Biochemist: Let's begin with the surface the binder covers. The target is the nitrogen fixation protein NifT, from Bacillaceae, and the binder is a nanobody. It lies across a face of beta strands and the loops beside them, a patch that offers an exposed tryptophan, arginines, some greasy side chains and several acids. Both chains are numbered sequentially from their first residue.

Target sequence: MLYMKVTRNFDVKTEKQTFEFIKGKLYPIETMVEDTITVVVDDPTGYWGGRIRLSMTNEADFIIVAHPQAQV

Starting nanobody: QVQLQESGGGLVQAGGSLRLSCAAAGRLSSFHDVGWFRQAPGKEREFVGTMDIFTGITYYADSVKGRFIISRDNAKNTVYLQMNSLKPEDTAVYYCAALKVPKGSNEEDVYWGQGTQVTVSS

Modelled complex:
Amino acid sequence: MLYMKVTRNFDVKTEKQTFEFIKGKLYPIETMVEDTITVVVDDPTGYWGGRIRLSMTNEADFIIVAHPQAQV
Amino acid sequence: QVQLQESGGGLVQAGGSLRLSCAAAGRLSSFHDVGWFRQAPGKEREFVGTMDIFTGITYYADSVKGRFIISRDNAKNTVYLQMNSLKPEDTAVYYCAALKVPKGSNEEDVYWGQGTQVTVSS
Repeated sequence: MLYMKVTRNFDVKTEKQTFEFIKGKLYPIETMVEDTITVVVDDPTGYWGGRIRLSMTNEADFIIVAHPQAQV
Repeated sequence: QVQLQESGGGLVQAGGSLRLSCAAAGRLSSFHDVGWFRQAPGKEREFVGTMDIFTGITYYADSVKGRFIISRDNAKNTVYLQMNSLKPEDTAVYYCAALKVPKGSNEEDVYWGQGTQVTVSS
């Protein structure tokens, strides 16, 4: 399973709200198509099913990791 | 400019069915999602469901799961909302919406249709 690991705080403005992505946190990637990823966020009232789409061309703020390790 | 046009709204008895259509002026593949929202009088607009255009995977609000089905016809550049087992609580203006993420952007662009009225009588 792939994850987006945030390397620098950034936010995404949606029609309903601004969602903040926090440095060091991991967000599950649901789909990756062309240059766009879809990440799952914990927003049960959020639009689009609790998913946010991100352009991979903004990779200065995150990296894509496989099998992230929770160990020290 | 507006790229989406809804149709298929109307009056229906509780327990009935209705199918809404959302015709895109261009290709559906120009969007990442096409989905449906609704707004009842005096309430905030709420999410109904969406289709990921590339994968065909659908997502629904809990209030409509199992009753509403989103499908598409790529040849007609149209997304449908099949509404079954309708309840008076489903009465609202239904909006088609399309989502596109421009390359290099931290913002989602959302394009809205004009809305179509659905009224479910008891």

What holds the starting design in place?

Structural biologist: These are calculated structures and calculated binding outcomes; nobody has measured them. In the model, the binder's Phe37, Phe47, Ala97 and Leu99 gather around the target's Trp48. The binder's Asp33 and Asp52 pair with the target's Arg53, and its Lys103 pairs with the target's Asp35. That is our first working design.

Biochemist: Give a verdict on histidine 32 to asparagine with lysine 103 to proline: tighter, looser, or same binding?

Structural biologist: Looser, by prediction. His32 hydrogen-bonds to the target's Thr36 and packs against Arg53, while Lys103 reaches Asp35. The model can't settle where either replacement goes. Proline has no charge to offer Asp35, which may contribute, but the two mutations aren't separated here. The working design stays.

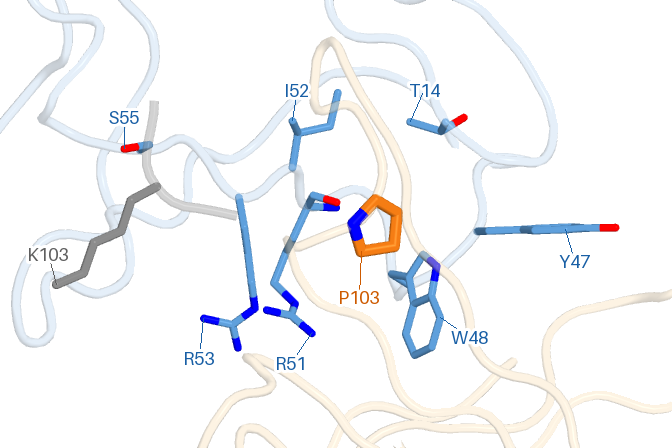
Close-up of lysine 103 to proline laid onto the earlier pose, old side chain gray, new one orange and target residues blue, including Trp48, Arg53 and Ser55. These views use one predicted model apiece and draw its polar contacts as dashes; the text follows the consensus of the predictions, so the two can differ.

Biochemist: Does changing threonine 55 to isoleucine and leucine 99 to phenylalanine improve complementarity at the interface with the target?

Structural biologist: No, predicted binding worsens, so we keep what we have. Thr55 touches the target's Thr31, and Leu99 lies against Trp48 and Arg53. Neither new side chain gets a reliable position. Phenylalanine is bulkier than leucine and may fit poorly beside Trp48, though isoleucine 55 could share the blame.

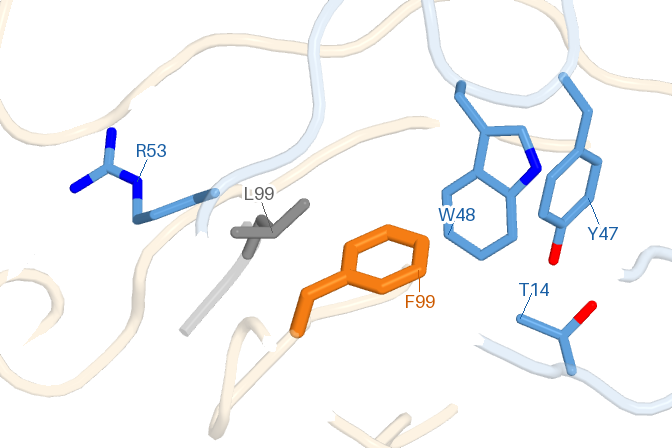
Close-up of leucine 99 to phenylalanine, with the target's Thr14, Tyr47, Trp48 and Arg53.

Biochemist: Is this binder improved by glycine 35 to valine plus serine 105 to glycine?

Structural biologist: It appears not; the prediction is worse binding. Gly35 only grazes the target's Trp48, and Ser105 only grazes Ser55 and Asn58, so there is little contact to lose. Valine's added bulk near Trp48 is a possible cause, but the model gives no dependable new contacts to confirm it. This mutant is dropped.

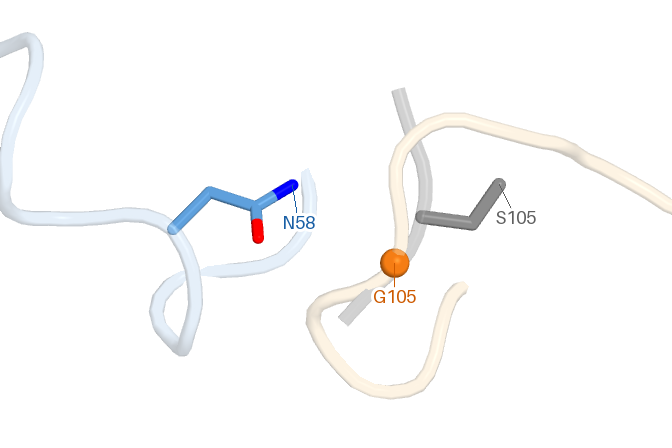
Close-up of serine 105 to glycine laid onto the earlier pose, with the target's Asn58.

Biochemist: Now lysine 103 to proline by itself. Tighter, looser, or same?

Structural biologist: Looser again, as modelled, and this time the mutation stands alone. Lys103 packs on the target's Asp35 and forms a salt bridge with it. Proline is short and uncharged, so it can't replace that pairing, which probably accounts for at least part of the loss. Lysine stays at 103.

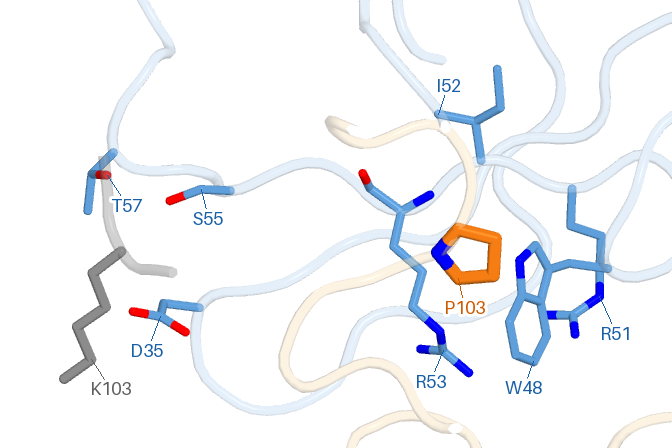
Close-up of lysine 103 to proline laid onto the earlier pose, with the target's Asp35, Trp48, Arg53 and Thr57 among those drawn.

Biochemist: Does a triple mutant, threonine 55 to glycine, glycine 104 to phenylalanine and serine 105 to glutamine, improve complementarity?

Structural biologist: No, binding is predicted to worsen, and the working design is unchanged. Gly104 uses its backbone to hydrogen-bond with the target's Ser55 and Thr57. A large phenylalanine there may disturb that close approach. With three mutations at once and no trustworthy placement for any of them, that remains a suspicion.

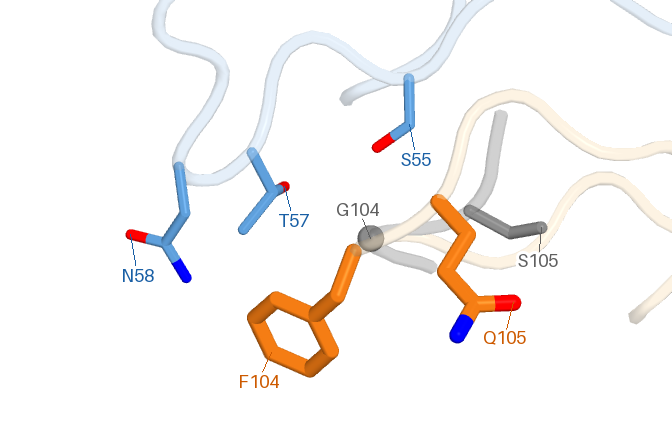
Close-up of glycine 104 to phenylalanine and serine 105 to glutamine, with the target's Ser55, Thr57 and Asn58.

Biochemist: Is the binder improved by glycine 104 to asparagine together with serine 105 to tyrosine?

Structural biologist: It appears not; predicted binding is about the same, so the mutant isn't carried forward. Asn104 loses the backbone hydrogen bonds to the target's Ser55 and Thr57 and just brushes Asn58. Tyr105 finds no lasting partner. Elsewhere, the binder's Arg45 gains a salt bridge with Glu15, while Asp52 and Lys103 lose theirs. The gain may offset some losses, but the contacts don't really explain a tie.

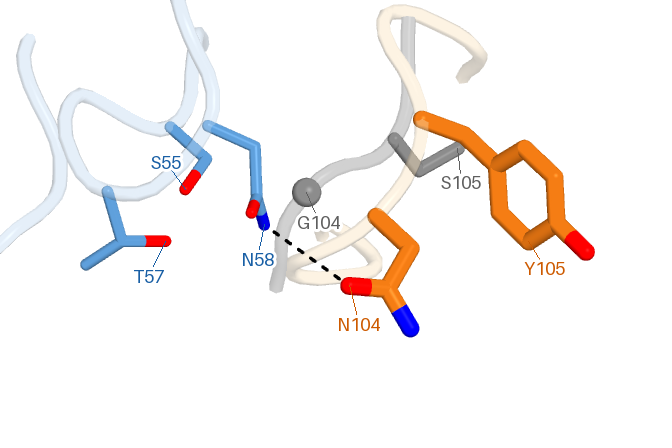
Close-up of serine 105 to tyrosine and glycine 104 to asparagine, with the target's Ser55, Thr57 and Asn58.

Biochemist: Next, alanine 97 to tyrosine and glycine 104 to leucine. What's the verdict?

Structural biologist: Looser, in the prediction, and we don't adopt it. Ala97 sits against the target's Trp48, and Gly104 makes those backbone hydrogen bonds to Ser55 and Thr57. Both mutations put a much larger side chain where a small one already makes contact, so crowding is a reasonable guess. Which one matters more is unknown.

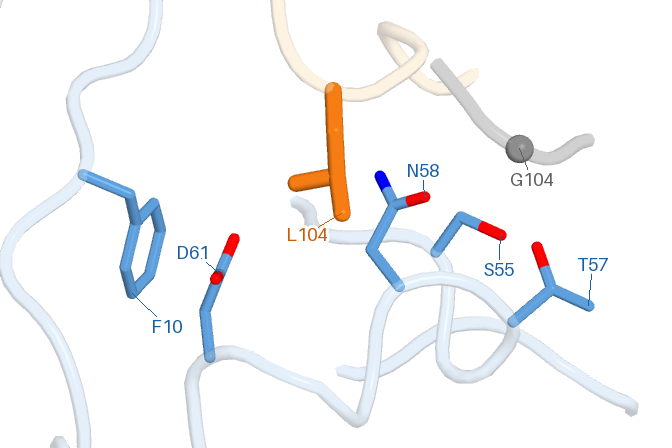
Close-up of glycine 104 to leucine laid onto the earlier pose, with the target's Phe10, Ser55, Thr57, Asn58 and Asp61.

Biochemist: Would tyrosine 59 to aspartate and glutamate 108 to aspartate make a better match to the target?

Structural biologist: No, the computed binding gets worse, and the working design survives. Tyr59 hydrogen-bonds to the target's Glu30 and packs on Glu30 and Arg51. Glu108 hydrogen-bonds to the backbone of Arg53. Aspartate 59 brings a negative charge close to Glu30, which may repel it. The shorter acid at 108 could also matter; this pair can't tell us.

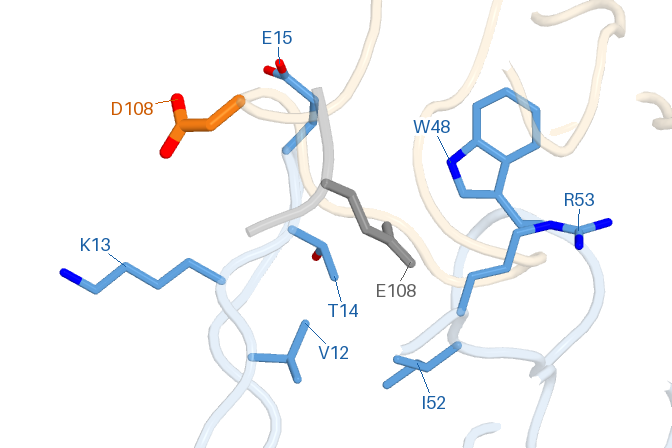
Close-up of glutamate 108 to aspartate laid onto the earlier pose, with the target's Val12, Lys13, Trp48 and Arg53 among those drawn.

Biochemist: Is the binder improved by histidine 32 to asparagine combined with asparagine 106 to arginine?

Structural biologist: It appears so, by prediction, and this becomes the working design. Asn32 gives up most of histidine's contacts, keeping a light touch on the target's Thr36. Arg106 keeps the backbone pairing with Lys13, now packs on Phe10, and hydrogen-bonds to the backbone of Ser55. The longer side chain's extra reach probably helps, although the pair is only tested together. The Lys103 salt bridge to Asp35 is absent from this model, so it isn't indispensable in every context.

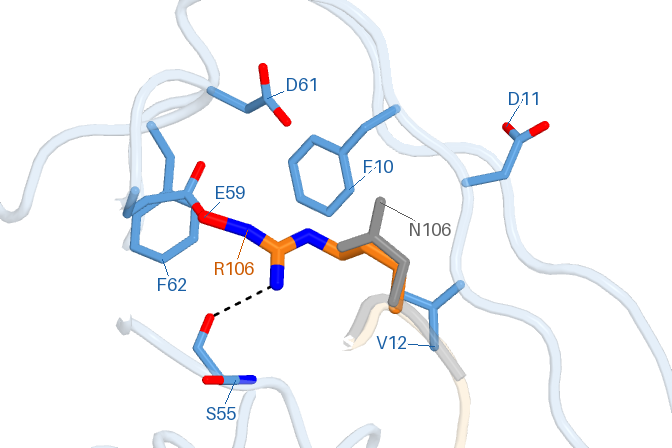
Close-up of asparagine 106 to arginine, with the target's Phe10, Ser55, Glu59 and Asp61 among those drawn.

Biochemist: From that new base, take phenylalanine 54 to tryptophan, threonine 55 to tyrosine and leucine 99 to tryptophan. Tighter, looser, or same?

Structural biologist: Much looser, the model predicts, so we go back to the working design. Phe54 packs on the target's Val33, Thr55 on Thr31, and Leu99 on Trp48 and Arg53. All three replacements are bigger, and none is placed convincingly. Too much bulk is the likely theme, without singling out a culprit.

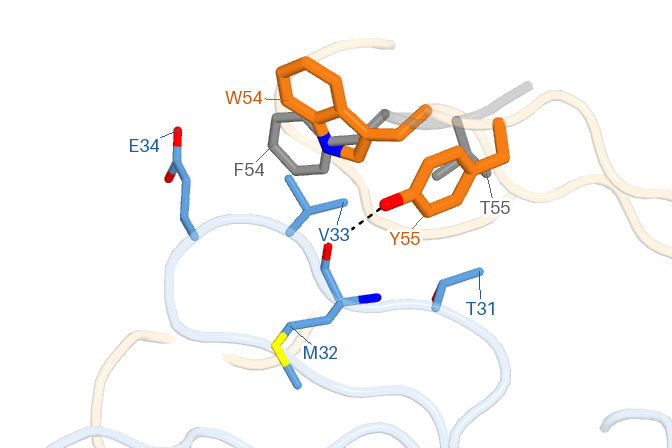
Close-up of threonine 55 to tyrosine and phenylalanine 54 to tryptophan, with the target's Thr31, Met32, Val33 and Glu34.

Biochemist: Does the interface gain from phenylalanine 54 to leucine, valine 101 to histidine and serine 105 to aspartate?

Structural biologist: No, predicted binding falls a long way, and none of the three is kept. Val101 packs on the target's Arg53 and Leu54, Phe54 covers Val33, and Ser105 merely grazes Ser55. Histidine is more polar than valine and may suit the contact with Leu54 less well. The other two mutations can't be cleared, since they arrive together.

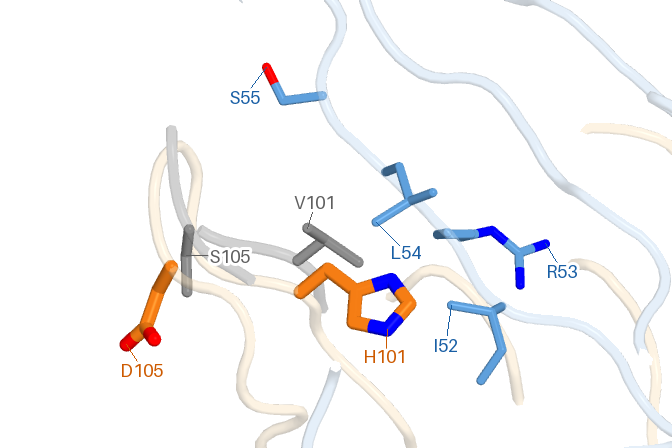
Close-up of valine 101 to histidine and serine 105 to aspartate, with the target's Ile52, Arg53, Leu54 and Ser55.

Biochemist: Is the design improved by tyrosine 59 to leucine with arginine 106 to lysine?

Structural biologist: It appears so; binding is predicted to be better, and both mutations carry forward. Leu59 loses tyrosine's hydrogen bond to the target's Glu30 but packs on Gly49 and Arg51. Lys106 still rests on Phe10 and now forms salt bridges with Glu59 and Asp61. Those opposite charges offer a sensible explanation, though leucine may contribute too.

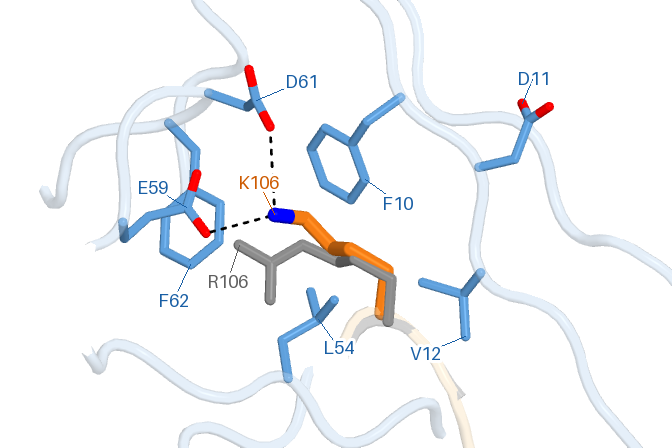
Close-up of arginine 106 to lysine, with the target's Phe10, Leu54, Glu59 and Asp61 among those drawn.

Biochemist: Then give me a verdict on leucine 99 to aspartate and lysine 106 to tyrosine.

Structural biologist: Far looser, as predicted, so the working design holds. Leu99 packs on the target's Trp48 and Arg53, and Lys106 pairs with Glu59 and Asp61. The mutant swaps a greasy side chain for a charged one and a positive side chain for a neutral one. Either loss could hurt, and the model shows no secure contacts in return.

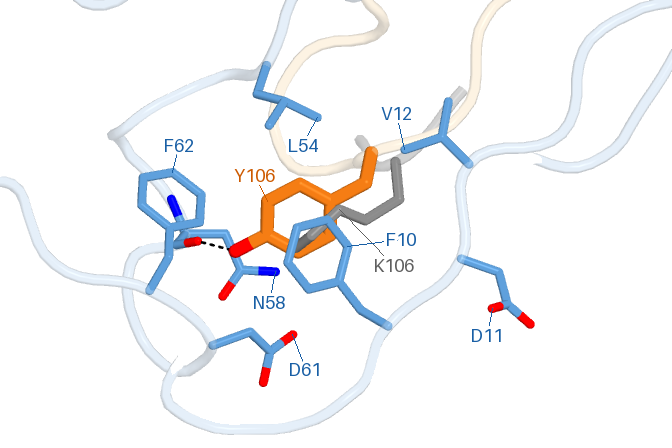
Close-up of lysine 106 to tyrosine, with the target's Phe10, Leu54, Asn58 and Asp61 among those drawn.

Biochemist: Do threonine 55 to serine and leucine 59 to proline improve the fit?

Structural biologist: No, binding is predicted to worsen, and we leave both out. Here the new contacts are visible: Ser55 packs on the target's Thr31, and Pro59 keeps Arg51 but loses Gly49. Lys106 also loses its salt bridge to Glu59. Fewer charge contacts may explain the decline, but several small contacts appear elsewhere, so the balance isn't obvious.

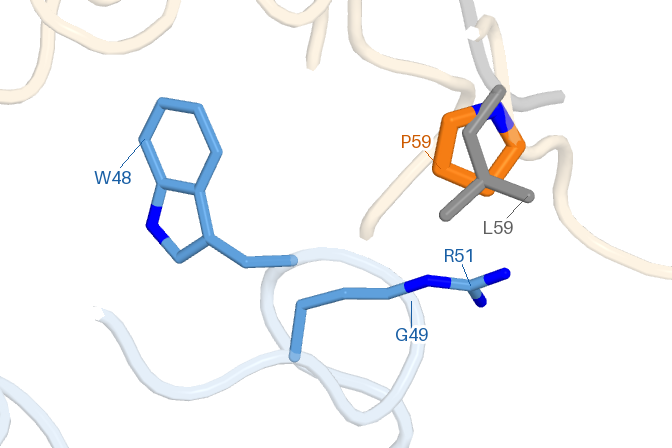
Close-up of leucine 59 to proline, with the target's Trp48, Gly49 and Arg51.

Biochemist: Is the binder improved by a single mutation, glutamate 108 to glutamine?

Structural biologist: It appears so, in the prediction, and glutamine joins the working design. It keeps the hydrogen bonds to the target's Tyr47 and to the backbone of Arg53, as well as packing on Val12. It loses other packing and the backbone pairing with Lys13. Salt bridges appear elsewhere, from the binder's Glu44 to Lys16 and from Lys103 to Asp35. A neutral side chain may simply be easier to bury, but the contacts alone don't settle why it wins.

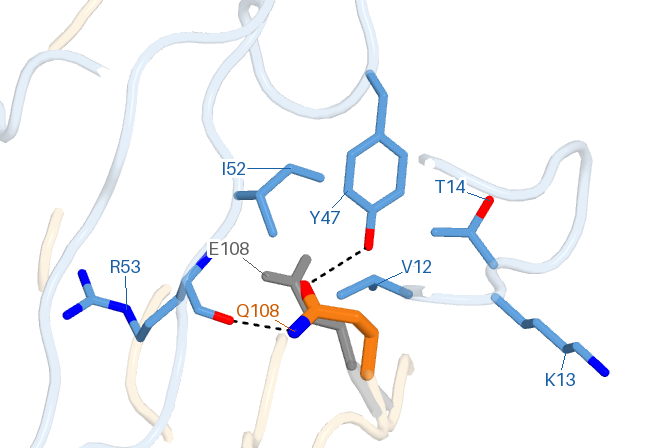
Close-up of glutamate 108 to glutamine, with the target's Val12, Lys13, Tyr47 and Arg53 among those drawn.

Biochemist: Now aspartate 33 to glutamate, phenylalanine 54 to leucine and serine 105 to threonine. Tighter, looser, or same?

Structural biologist: Tighter, by prediction, and all three go into the working design. Glu33 keeps the salt bridge to the target's Arg53 and packs on it as well as on Trp48. Leu54 still covers Val33 and Glu34, and Thr105 still grazes Ser55. Glutamate's extra length is a plausible source of the gain, but the trio isn't dissected.

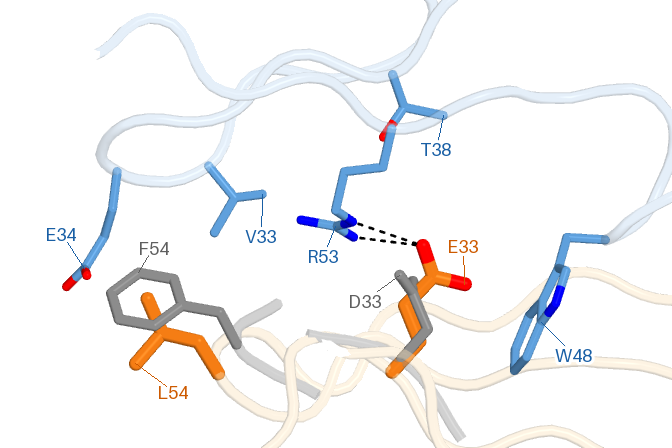
Close-up of aspartate 33 to glutamate and phenylalanine 54 to leucine, with the target's Val33, Glu34, Thr38, Trp48 and Arg53.

Biochemist: Does leucine 99 to valine plus lysine 106 to histidine improve complementarity?

Structural biologist: No, predicted binding becomes far worse, and the mutant is set aside. Leu99 packs on the target's Trp48; Lys106 touches Phe10 and pairs with Glu59 and Asp61. Valine is smaller and histidine is a shorter, less dependable positive charge, so both contacts may weaken. Neither replacement is confidently placed.

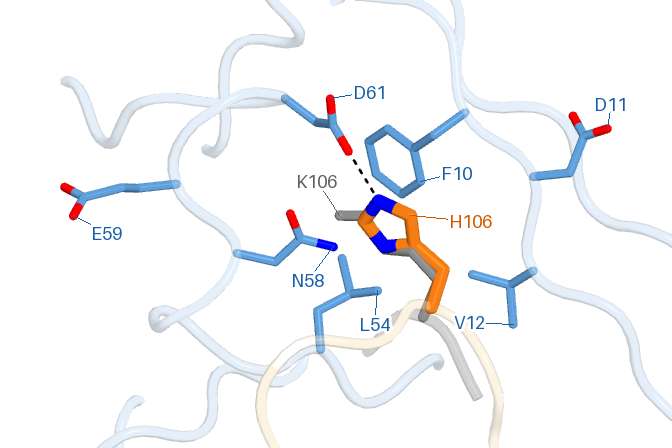
Close-up of lysine 106 to histidine, with the target's Phe10, Asn58, Glu59 and Asp61 among those drawn.

Biochemist: Is anything gained from threonine 50 to serine and leucine 54 to isoleucine?

Structural biologist: It appears not; the prediction is essentially unchanged binding, so we keep the parent. Ser50 still packs on the target's Trp48, and Ile54 still packs on Val33 and Glu34. These are close chemical relatives making the same contacts, which fits the result.

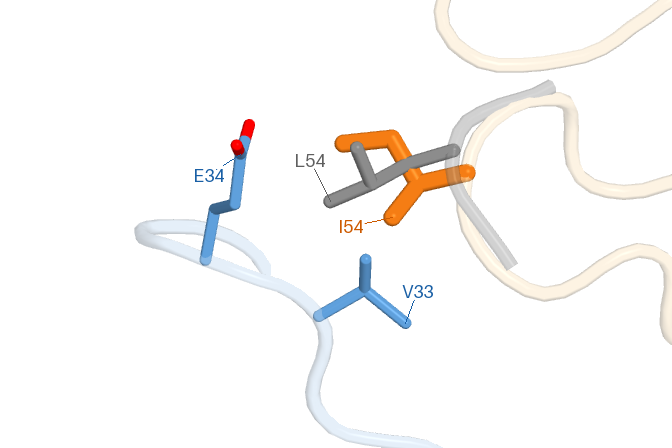
Close-up of leucine 54 to isoleucine, with the target's Val33 and Glu34.

Biochemist: And leucine 59 to glutamate with valine 101 to aspartate?

Structural biologist: Much looser, the model predicts, and neither is accepted. Leu59 packs on the target's Arg51, while Val101 packs on Arg53, Leu54 and Ser55. Both mutations replace a greasy side chain with an acid. Losing that packing is the likeliest problem, even with arginines nearby, though the two effects can't be separated.

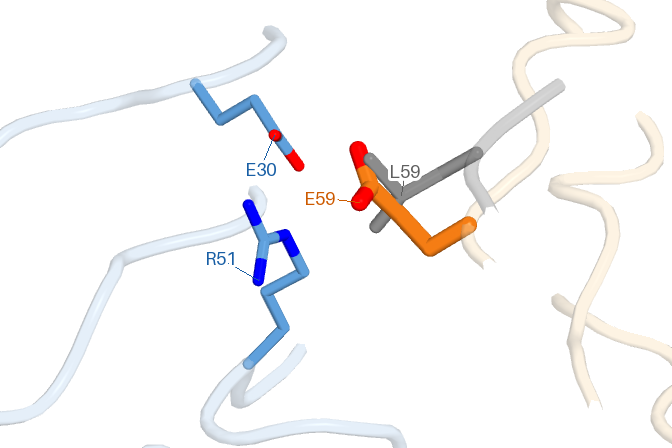
Close-up of leucine 59 to glutamate, with the target's Glu30 and Arg51.

Biochemist: So which design finishes best?

Structural biologist: The one carrying Asn32, Glu33, Leu54, Leu59, Thr105, Lys106 and Gln108. Its predicted binding is far better than the start's.

Final nanobody: QVQLQESGGGLVQAGGSLRLSCAAAGRLSSFNEVGWFRQAPGKEREFVGTMDILTGITLYADSVKGRFIISRDNAKNTVYLQMNSLKPEDTAVYYCAALKVPKGTKEQDVYWGQGTQVTVSS

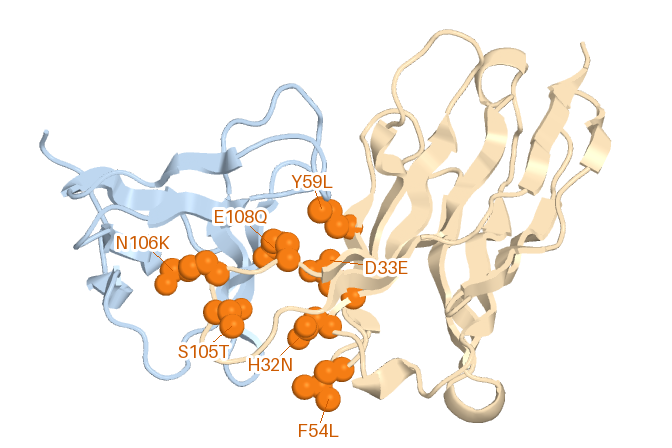
The whole final complex, target pale blue and binder pale orange, with side chains that differ from the start shown as orange spheres.

Biochemist: What does this target want from a binder?

Structural biologist: The predictions favor a greasy, well-fitted cover for the target's Trp48. That means leucine at 99, where phenylalanine, tryptophan, aspartate and valine all sit in losing mutants, and small residues at 97 and 50. Valine at 101 also looks worth keeping, since histidine and aspartate both appear in large losses.

Around that cover, charges should match. An acid at 33 answers Arg53, and lysine at 103 suits Asp35; proline there loses even alone. At 106, a long positive side chain reaches Phe10, and lysine also pairs with Glu59 and Asp61. Tyrosine and histidine at 106 accompany large losses.

Biochemist: And the remaining positions?

Structural biologist: Leucine suits 59, while acids or proline there come with losses. Glutamine at 108 is the clearest single gain. Position 54 accepts leucine or isoleucine in the final setting, but tryptophan belongs to a failed group. Keeping glycine at 104 is prudent: phenylalanine and leucine appear in losing mutants, and asparagine brings no gain. Above all, avoid oversized side chains in tight spots and acids where the binder needs greasy packing. Where mutations came together, treat these as leads to separate, not settled rules.